The target is the DUF4279 domain-containing protein from Cytophagales.

Target sequence: MKTGTLLNYVAYFQEWADNDPELTFFMFGSVELGLEAPRSHPDFNYPFAWLEQPTIISDSTGNHNFNEVFQSGISVLFDAPQDDHDAQIRAYDSALSILYRLQSKLHKDTKDGSIICEVTGIKKEAVSQLWLDSHYGFRMEFMATFNLSTVYKR

Starting binder, the first baseline: HNLSAAERARIEEEIASLEIMILLLEAQIERYEEQNGDDTDSYYYQKLRRQLNIYRSFLERAERQL

Backbone model:
């Protein structure tokens, strides 16, 4: 399979999620897909990760080989009852723990630069029931510079 | 035909996202099968298959809305 810029971006996070011991489902794309469609399937389980559509920023510093900067976010979401605050707190904590594993992987991958050259702007914010009825977790915002010259599927 | 332009555009965006995920999952499953043969008991492989089945169901539903 021939891979392009967007597919390489999505595949990186998908591979992380599929290898994570807690995550059961990985999504990319529109908010509607992430909020409604998965719950309609009987085999869907929590927790899941949702990777947003990125904003792609090209480096214009005059070099002939650009690495693309992906400005985006990824959320980890658990279900919890609206009237069970202890379960909600545990859902928030568990989502953070999963995102710390992603942050650790991002840091490790920047060390050799073969996949990711740089990650900046990491911020985490809670996702509450106001956004979606039974979903509780965290969103991690980031700016990631990917090395696109090294990623091809054979 | 009875979709608004905005509704059609949203459904088409969902289909594009679903197709990306199906493409990636099929590639991952193919690689796993090439490397591991008929080892279908692995948690990792079952997780990929389960996700692929879910995505194929969503794609079918989305396409029917058009």
């Amino acid at each position: 399979m021939k891979t392009g810029t967007l597919l390489n971006y999505v595949a990186y996070f998908q591979e992380w999620a599929d290898n994570d011991p807690e995550l059961t489902f990985f999504m990319f794309g529109s908010v509607e897909l992430g909020l409604e469609a998965p719950r309609s399937h009987p085999d869907f389980n929590y927790p899941f990760a949702w990777l947003e559509q990125p904003t792609i920023i090209s480096d214009s510093t005059g070099n002939h080989n650009f690495n693309e900067v992906f400005q985006s976010g990824i959320s980890v979401l658990f279900d919890a009852p609206q009237d069970d605050h202890d379960a909600q707190i545990r859902a928030y904590d568990s989502a953070l723990s999963i995102l710390y594993r992603l942050q650790s992987k991002l840091h490790k991958d920047t060390k050799d630069g073969s996949i990711i050259c740089e990650v900046t702007g990491i911020k985490k914010e809670a996702v509450s029931q106001l956004w979606l009825d039974s979903h509780y977790g965290f969103r991690m915002e980031f700016m990631a510079t990917f090395n696109l010259s090294t990623v091809y599927k054979r | 035909h009875n979709l608004s332009a905005a509704e059609r555009a949203r459904i088409e965006e969902e289909i594009a996202s679903l197709e990306i995920m199906i493409l990636l999952l099929e590639a991952q499953i193919e690689r796993y099968e090439e490397q591991n043969g008929d080892d279908t008991d692995s948690y990792y492989y079952q997780k990929l298959r389960r996700q692929l089945n879910i995505y194929r169901s969503f794609l079918e539903r989305a396409e029917r809305q058009l």

Every structure and binding outcome described here was computed by a model; none was measured in a laboratory.

### Variant 1: E30L

Incorporating E30L, on the binder's first helix, was predicted not to alter affinity appreciably. Glutamate at position 30 had no steady contact with the target, and the leucine that replaced it found none either. The substitution exchanged a charged side chain for a greasy one, but away from any lasting contact. That probably explains why the change mattered so little. The baseline stayed as it was.

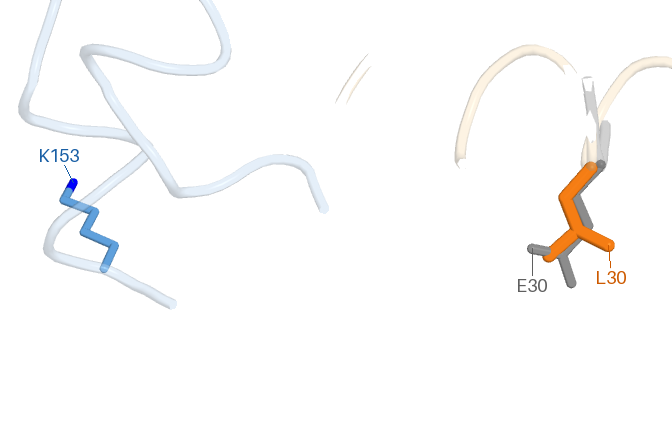
Close-up of E30L with target residue K153; the old side chain is gray, the new one orange and the target's residue blue. Dashes in these pictures mark polar contacts in a single prediction; a bond that most other predictions lack is treated as absent in the text.

### Variant 2: I20R

The I20R variant was compared with the baseline, and its predicted binding was judged far worse. In the baseline, I20 sat in the middle of helix 1 and rested against L7, a nonpolar residue on a target helix. With arginine there, the model no longer gave a dependable placement of the binder, so no new contacts can be described. A likely reason is that a long, charged side chain was poorly suited to a nonpolar setting. Isoleucine was retained.

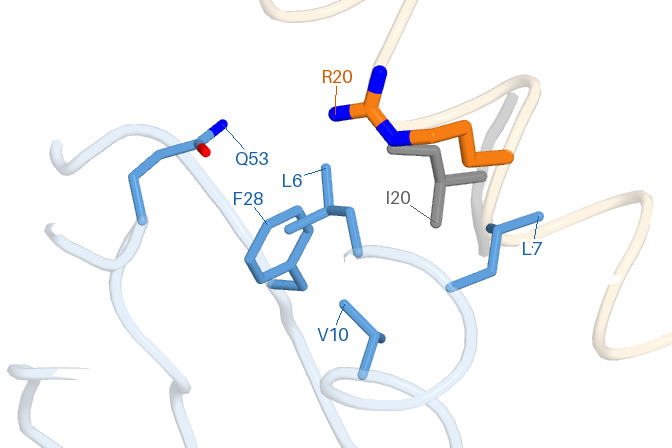
Close-up of I20R, laid onto the earlier design's pose, with target residues L6, L7, V10, F28 and Q53.

### Variant 3: F58R

F58R was predicted to weaken binding to the target, and by a large margin. F58 lay toward the end of the binder's second helix, where its ring covered A37 and P38 on a target helix. The arginine variant yielded no pose that could be trusted. Both target residues are nonpolar and offer no charge to pair with arginine, so the loss of a nonpolar partner probably hurt. The baseline kept its phenylalanine.

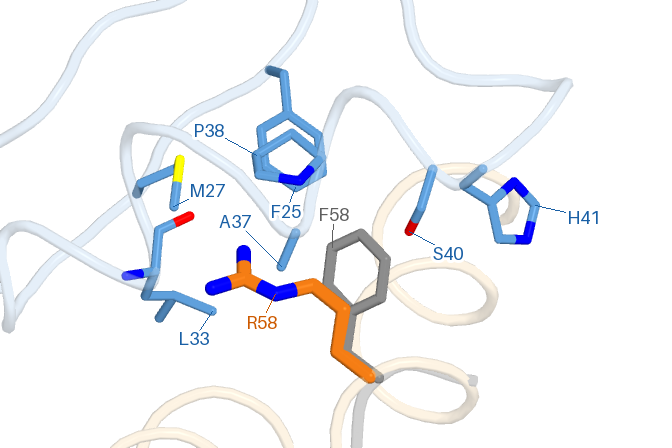
Close-up of F58R, laid onto the earlier design's pose, with target residues F25, M27, L33, A37, P38, S40 and H41.

### Variant 4: E14V

Incorporating E14V, on helix 1, was predicted to boost affinity. The original glutamate made only glancing contact with the target's S30 and L33. Valine settled against L33 and also against E32 and E36. Two of these three neighbors are acidic, so removing the binder's own negative charge probably relieved an unfavorable pairing, while valine supplied a nonpolar surface for L33. The substitution was carried forward, and the baseline now contained V14.

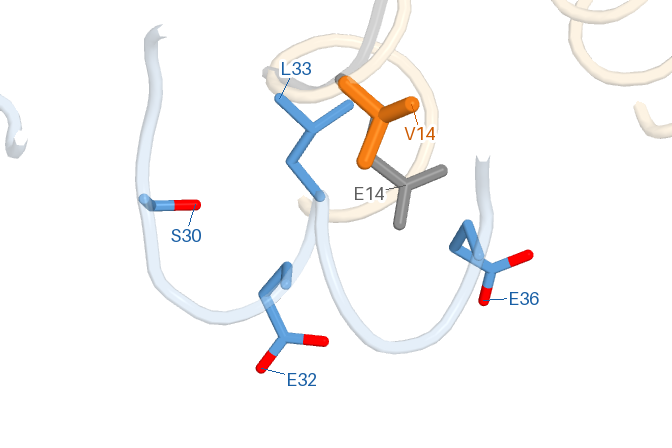
Close-up of E14V with target residues S30, E32, L33 and E36.

### Variant 5: S17K

The S17K variant was set against the new baseline, and its predicted binding was judged far worse. S17, one helical turn after V14 on helix 1, used its small side chain to hydrogen-bond to the backbone of F28 on a target strand. Once lysine took its place, the model lost any reliable view of the complex. Lysine is much longer and carries a charge, so it was probably too large for a site occupied by serine. S17 was kept.

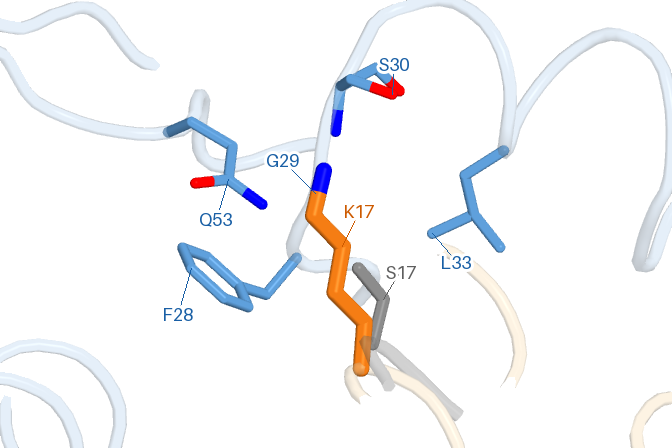
Close-up of S17K, laid onto the earlier design's pose, with target residues F28, G29, S30, L33 and Q53.

### Variant 6: M21S

M21S was predicted to weaken binding to the target severely. In the baseline, M21 on helix 1 lay against Q14 on a target helix and F26 on a strand. Serine kept only a faint touch on Q14 and F28, and the neighboring binder residue I20 lost its contact with F28. The short, polar side chain probably could not replace the nonpolar surface that methionine had offered. The baseline was unchanged.

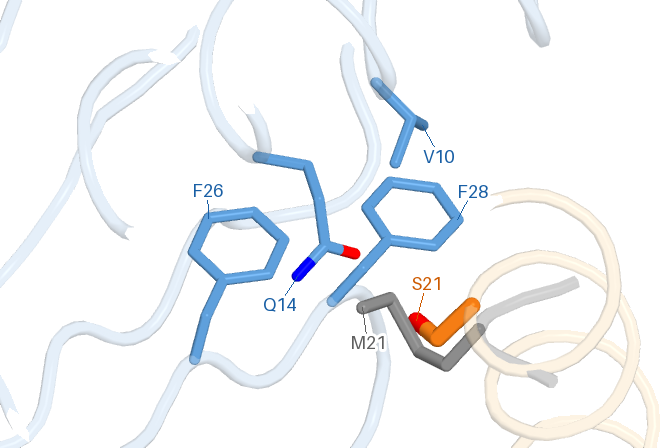
Close-up of M21S with target residues V10, Q14, F26 and F28.

### Variant 7: A27W

Incorporating A27W, near the end of helix 1, was predicted to reduce affinity greatly. Alanine at this position had no steady contact with the target. Tryptophan gained one, against the target's M1, and the binder's M21 also picked up contact with F28. The contacts alone therefore do not explain the loss. The sheer bulk of tryptophan may have been hard to accommodate, but that remains a guess. Alanine stayed in the baseline.

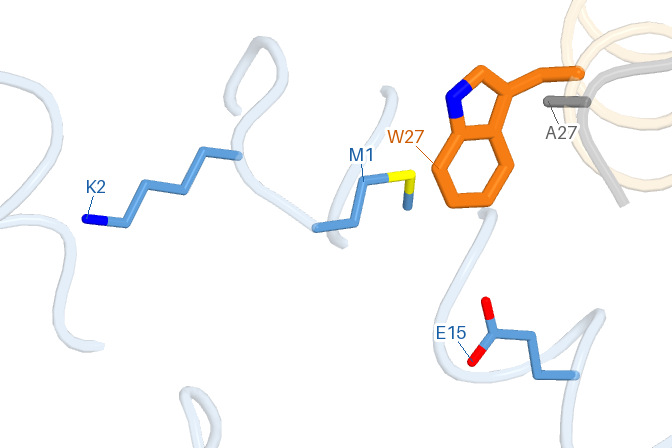
Close-up of A27W with target residues M1, K2 and E15.

### Variant 8: R50F

The R50F variant was weighed against the baseline, and its predicted binding was judged far worse. R50, on helix 2, lay against D43 in a target loop, placing a positive side chain beside a negative one. Phenylalanine left the model without a credible arrangement of the two proteins. It offers an aromatic surface but no charge, so losing the favorable match with D43 is a plausible cause. Arginine was retained.

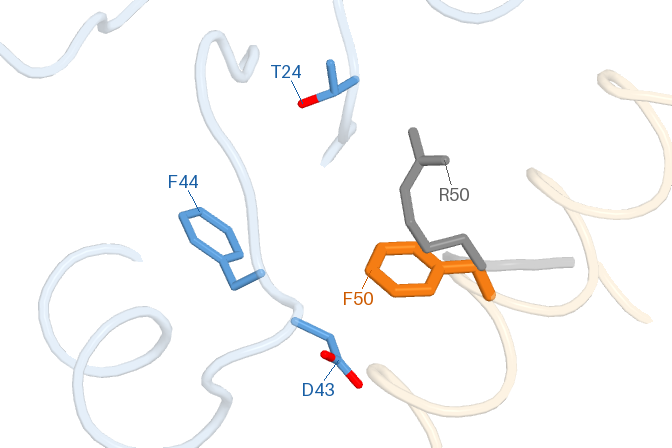
Close-up of R50F with target residues T24, D43 and F44.

### Variant 9: I54L

I54L was predicted to weaken binding to the target by a wide margin. I54, on helix 2, was in contact with F25 on a target strand and with H41 and D43 in loops. Leucine is equally nonpolar and almost the same size, yet the predicted complex became unreliable. Nothing in the contacts explains so large a penalty. The different branching of the two side chains may have mattered, but this is tentative. Isoleucine remained in place.

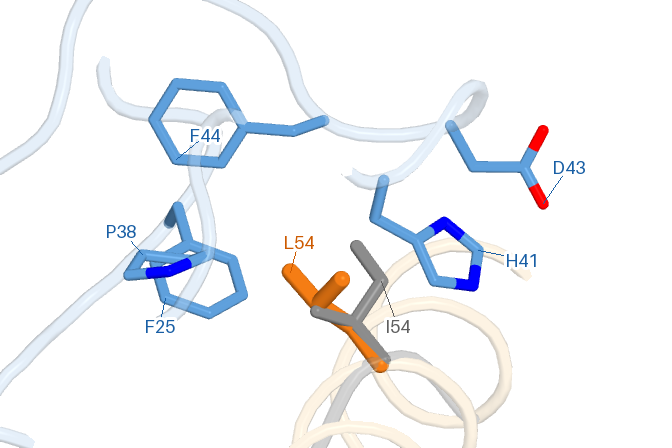
Close-up of I54L, laid onto the earlier design's pose, with target residues F25, P38, H41, D43 and F44.

### Variant 10: I20M

Incorporating I20M was predicted to reduce affinity, though less drastically than arginine had at the same position. In the current baseline, I20 touched L7 and V10 on a target helix and F28 on a strand. Methionine kept L7 and F28 but lost V10, and the binder's V14 came away from L33. Both side chains are nonpolar, so polarity cannot explain this result; methionine's longer, more flexible shape probably fitted less well. I20 was kept.

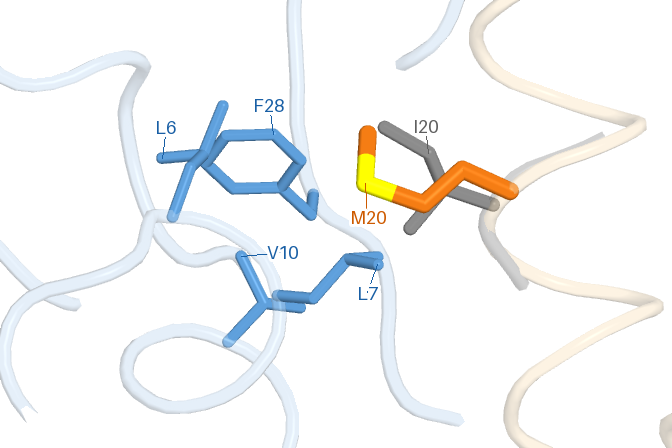
Close-up of I20M with target residues L6, L7, V10 and F28.

### Variant 11: F58I

The F58I variant was compared with the baseline, and its predicted binding was judged about equivalent. Phenylalanine had been in contact with A37, P38 and H41 of the target. Isoleucine held on to A37 and P38 and gave up only H41. Since arginine had failed badly here, the site seemed to need a nonpolar side chain more than an aromatic one. With no clear gain, the baseline kept F58.

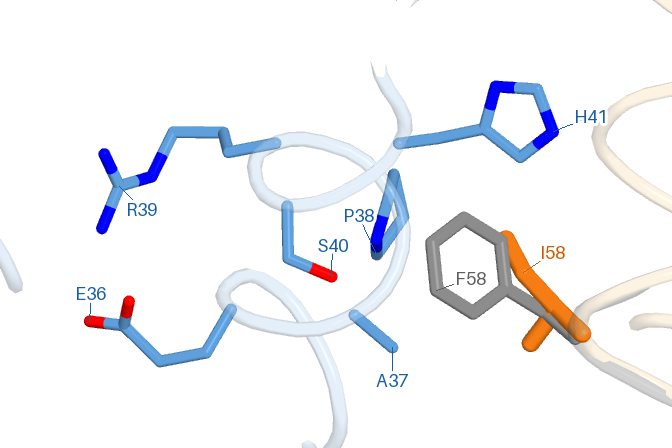
Close-up of F58I with target residues E36, A37, P38, R39, S40 and H41.

### Variant 12: Q51G

Q51G was predicted to weaken binding to the target very strongly. Q51 on helix 2 had been a busy residue: its side chain hydrogen-bonded to D18 and to the backbone of F26, and it also lay against F25. Glycine, with no side chain to offer, merely grazed F25. The disappearance of those polar contacts probably accounts for much of the loss. Elsewhere, M21 gained F28 and Y44 gained N19, while L24 lost Q14, K47 lost T24 and F58 lost P38. Glutamine stayed.

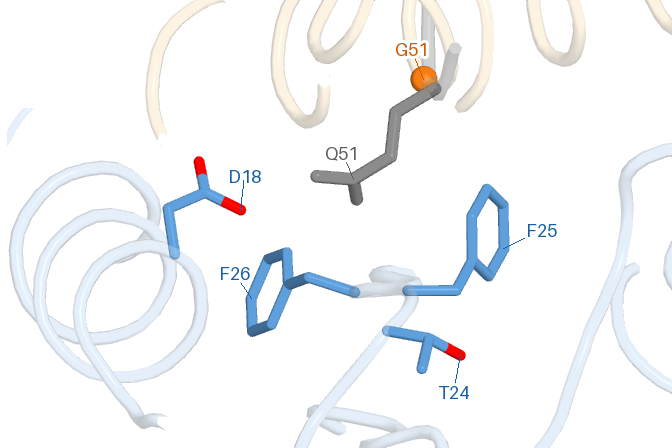
Close-up of Q51G with target residues D18, T24, F25 and F26.

### Variant 13: S57G

Incorporating S57G, on helix 2, was predicted to reduce affinity. Serine had only brushed against H41 in a target loop, and glycine had no steady contact at all. So small a direct change hardly explains the result. Two other binder contacts also disappeared, V14 with L33 and F58 with P38. Glycine tends to make helices more flexible, which may have loosened the binder's fit. The baseline retained S57.

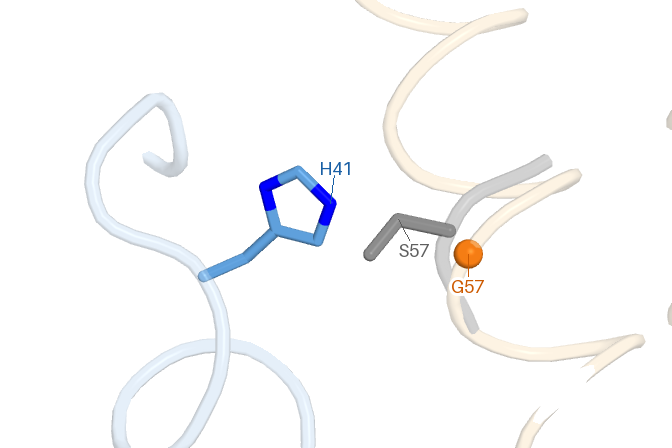
Close-up of S57G with target residue H41.

### Variant 14: K47N

The K47N variant was tested against the baseline, and its predicted binding was judged far worse. The side chain of K47, on helix 2, hydrogen-bonded to the backbone of A17, D18, D20 and L23 and also lay against D18 and T24. With asparagine, no trustworthy pose emerged. Asparagine is polar but shorter and uncharged, so it probably could not stand in for lysine beside this acidic part of the target. Lysine was kept.

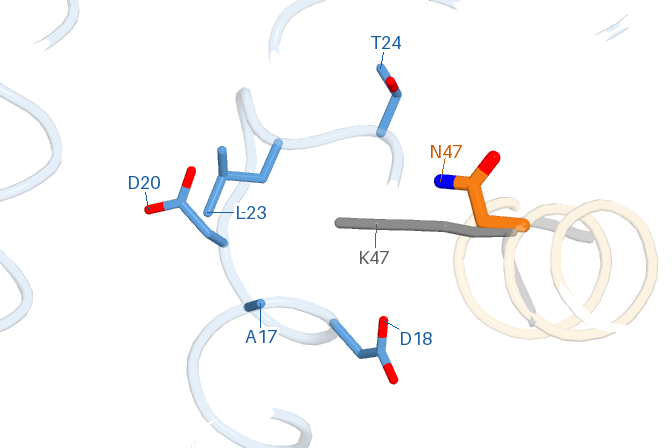
Close-up of K47N, laid onto the earlier design's pose, with target residues A17, D18, D20, L23 and T24.

### Variant 15: Y44Q

Y44Q was predicted to weaken binding to the target. Tyrosine, at the start of helix 2, had rested against D18 on a target helix. Glutamine kept that contact and added hydrogen bonds to D18 and N19, yet the outcome was worse. Losing the broad aromatic surface may have cost more than the new bonds returned. Other contacts also went: M21 and L24 both left Q14, and Q51 lost its hydrogen bond to D18. The baseline kept Y44.

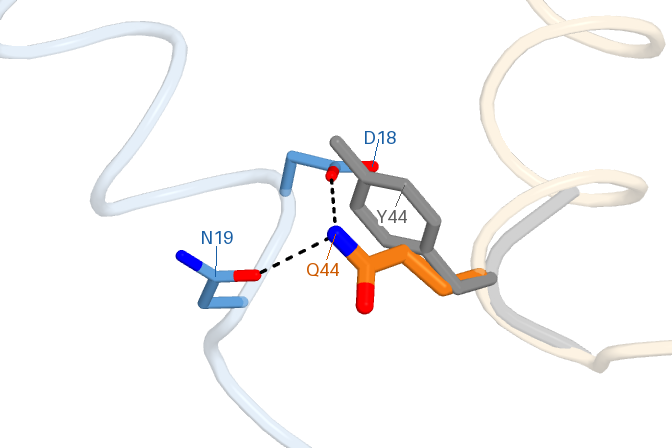
Close-up of Y44Q with target residues D18 and N19.

### Variant 16: Q28K

Incorporating Q28K, on helix 1, was predicted to boost affinity. Glutamine had hydrogen-bonded to the target's Q14; lysine gave up that bond and formed a salt bridge with D18. The added positive charge opposite an acidic residue is the likeliest reason for the gain. Neighboring contacts shifted too: S17 and M21 reached F28, and M21 also met M27, while I20 left F28 and both M21 and L24 left Q14. The substitution was carried forward, giving a baseline with V14 and K28.

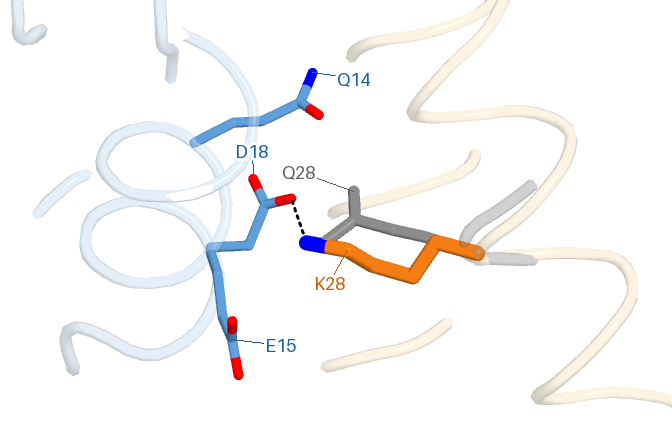
Close-up of Q28K with target residues Q14, E15 and D18.

### Variant 17: L23I

The L23I variant was measured by the same modelling against the updated baseline, and its predicted binding was judged about equivalent. L23, on helix 1, had touched L7 on a target helix, whereas isoleucine made no steady contact. Losing this contact without a clear penalty suggests that it contributed little to the predicted binding. L23 remained in the baseline.

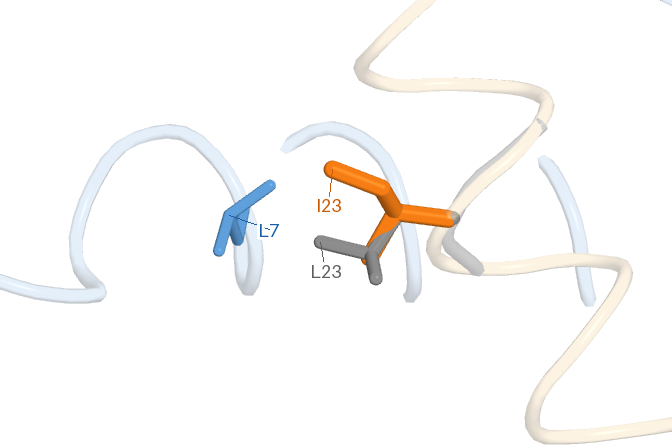
Close-up of L23I with target residue L7.

### Variant 18: I54N

I54N was predicted to weaken binding to the target by a large margin. The baseline isoleucine again lay against F25, H41 and D43, and asparagine left no dependable pose. Placing a polar side chain against F25 may have contributed. Polarity cannot be the whole story, however, because nonpolar leucine had also failed here. Isoleucine was kept.

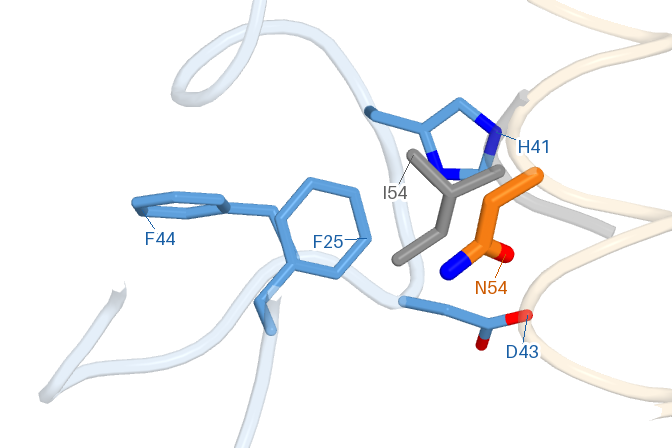
Close-up of I54N with target residues F25, H41, D43 and F44.

### The final design

The overall best design was the baseline carrying E14V and Q28K. It was predicted to bind far better than the starting binder, and its modelled interface was a confident one.

Final binder sequence: HNLSAAERARIEEVIASLEIMILLLEAKIERYEEQNGDDTDSYYYQKLRRQLNIYRSFLERAERQL

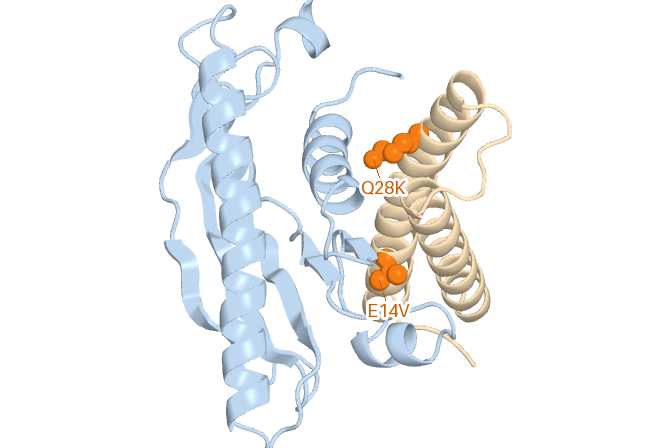
The whole final complex, with the target in pale blue, the binder in pale orange and the side chains that differ from the start as orange spheres.

### What this target wants from a binder

The predictions favor a two-helix binder that matches nonpolar side chains to the target's greasy patches and positive ones to its acids. On helix 1, position 20 favored isoleucine beside L6, L7 and V10; methionine was worse and arginine far worse. Position 21 favored methionine over serine near F26, M27 and F28. Position 17 favored small serine over lysine. At position 14, valine improved on glutamate near the target's E32 and E36, which argues against an acid there. At position 28, lysine improved on glutamine, most likely through its salt bridge with D18.

On helix 2, lysine at 47 and glutamine at 51 supplied polar contacts around D18 and the nearby backbone, and neither tested replacement was tolerated. Arginine at 50 suited D43 better than phenylalanine did. Tyrosine at 44 was favored over glutamine, even though glutamine formed more hydrogen bonds. Position 54 was the strictest: leucine and asparagine both failed, so isoleucine is the safe choice, although the reason is unclear. Position 58 needed a nonpolar side chain against A37 and P38; phenylalanine and isoleucine served about equally, and arginine did not.

Positions 23 and 30 tolerated the single changes tried and are poor places to expect large gains. A lack of contact did not guarantee freedom, though: tryptophan at 27 and glycine at 57 were both predicted to harm binding. The predictions therefore advise against charge in the nonpolar patches, loss of the polar residues near D18, and added bulk or glycine in the helices without a fresh check of the whole complex.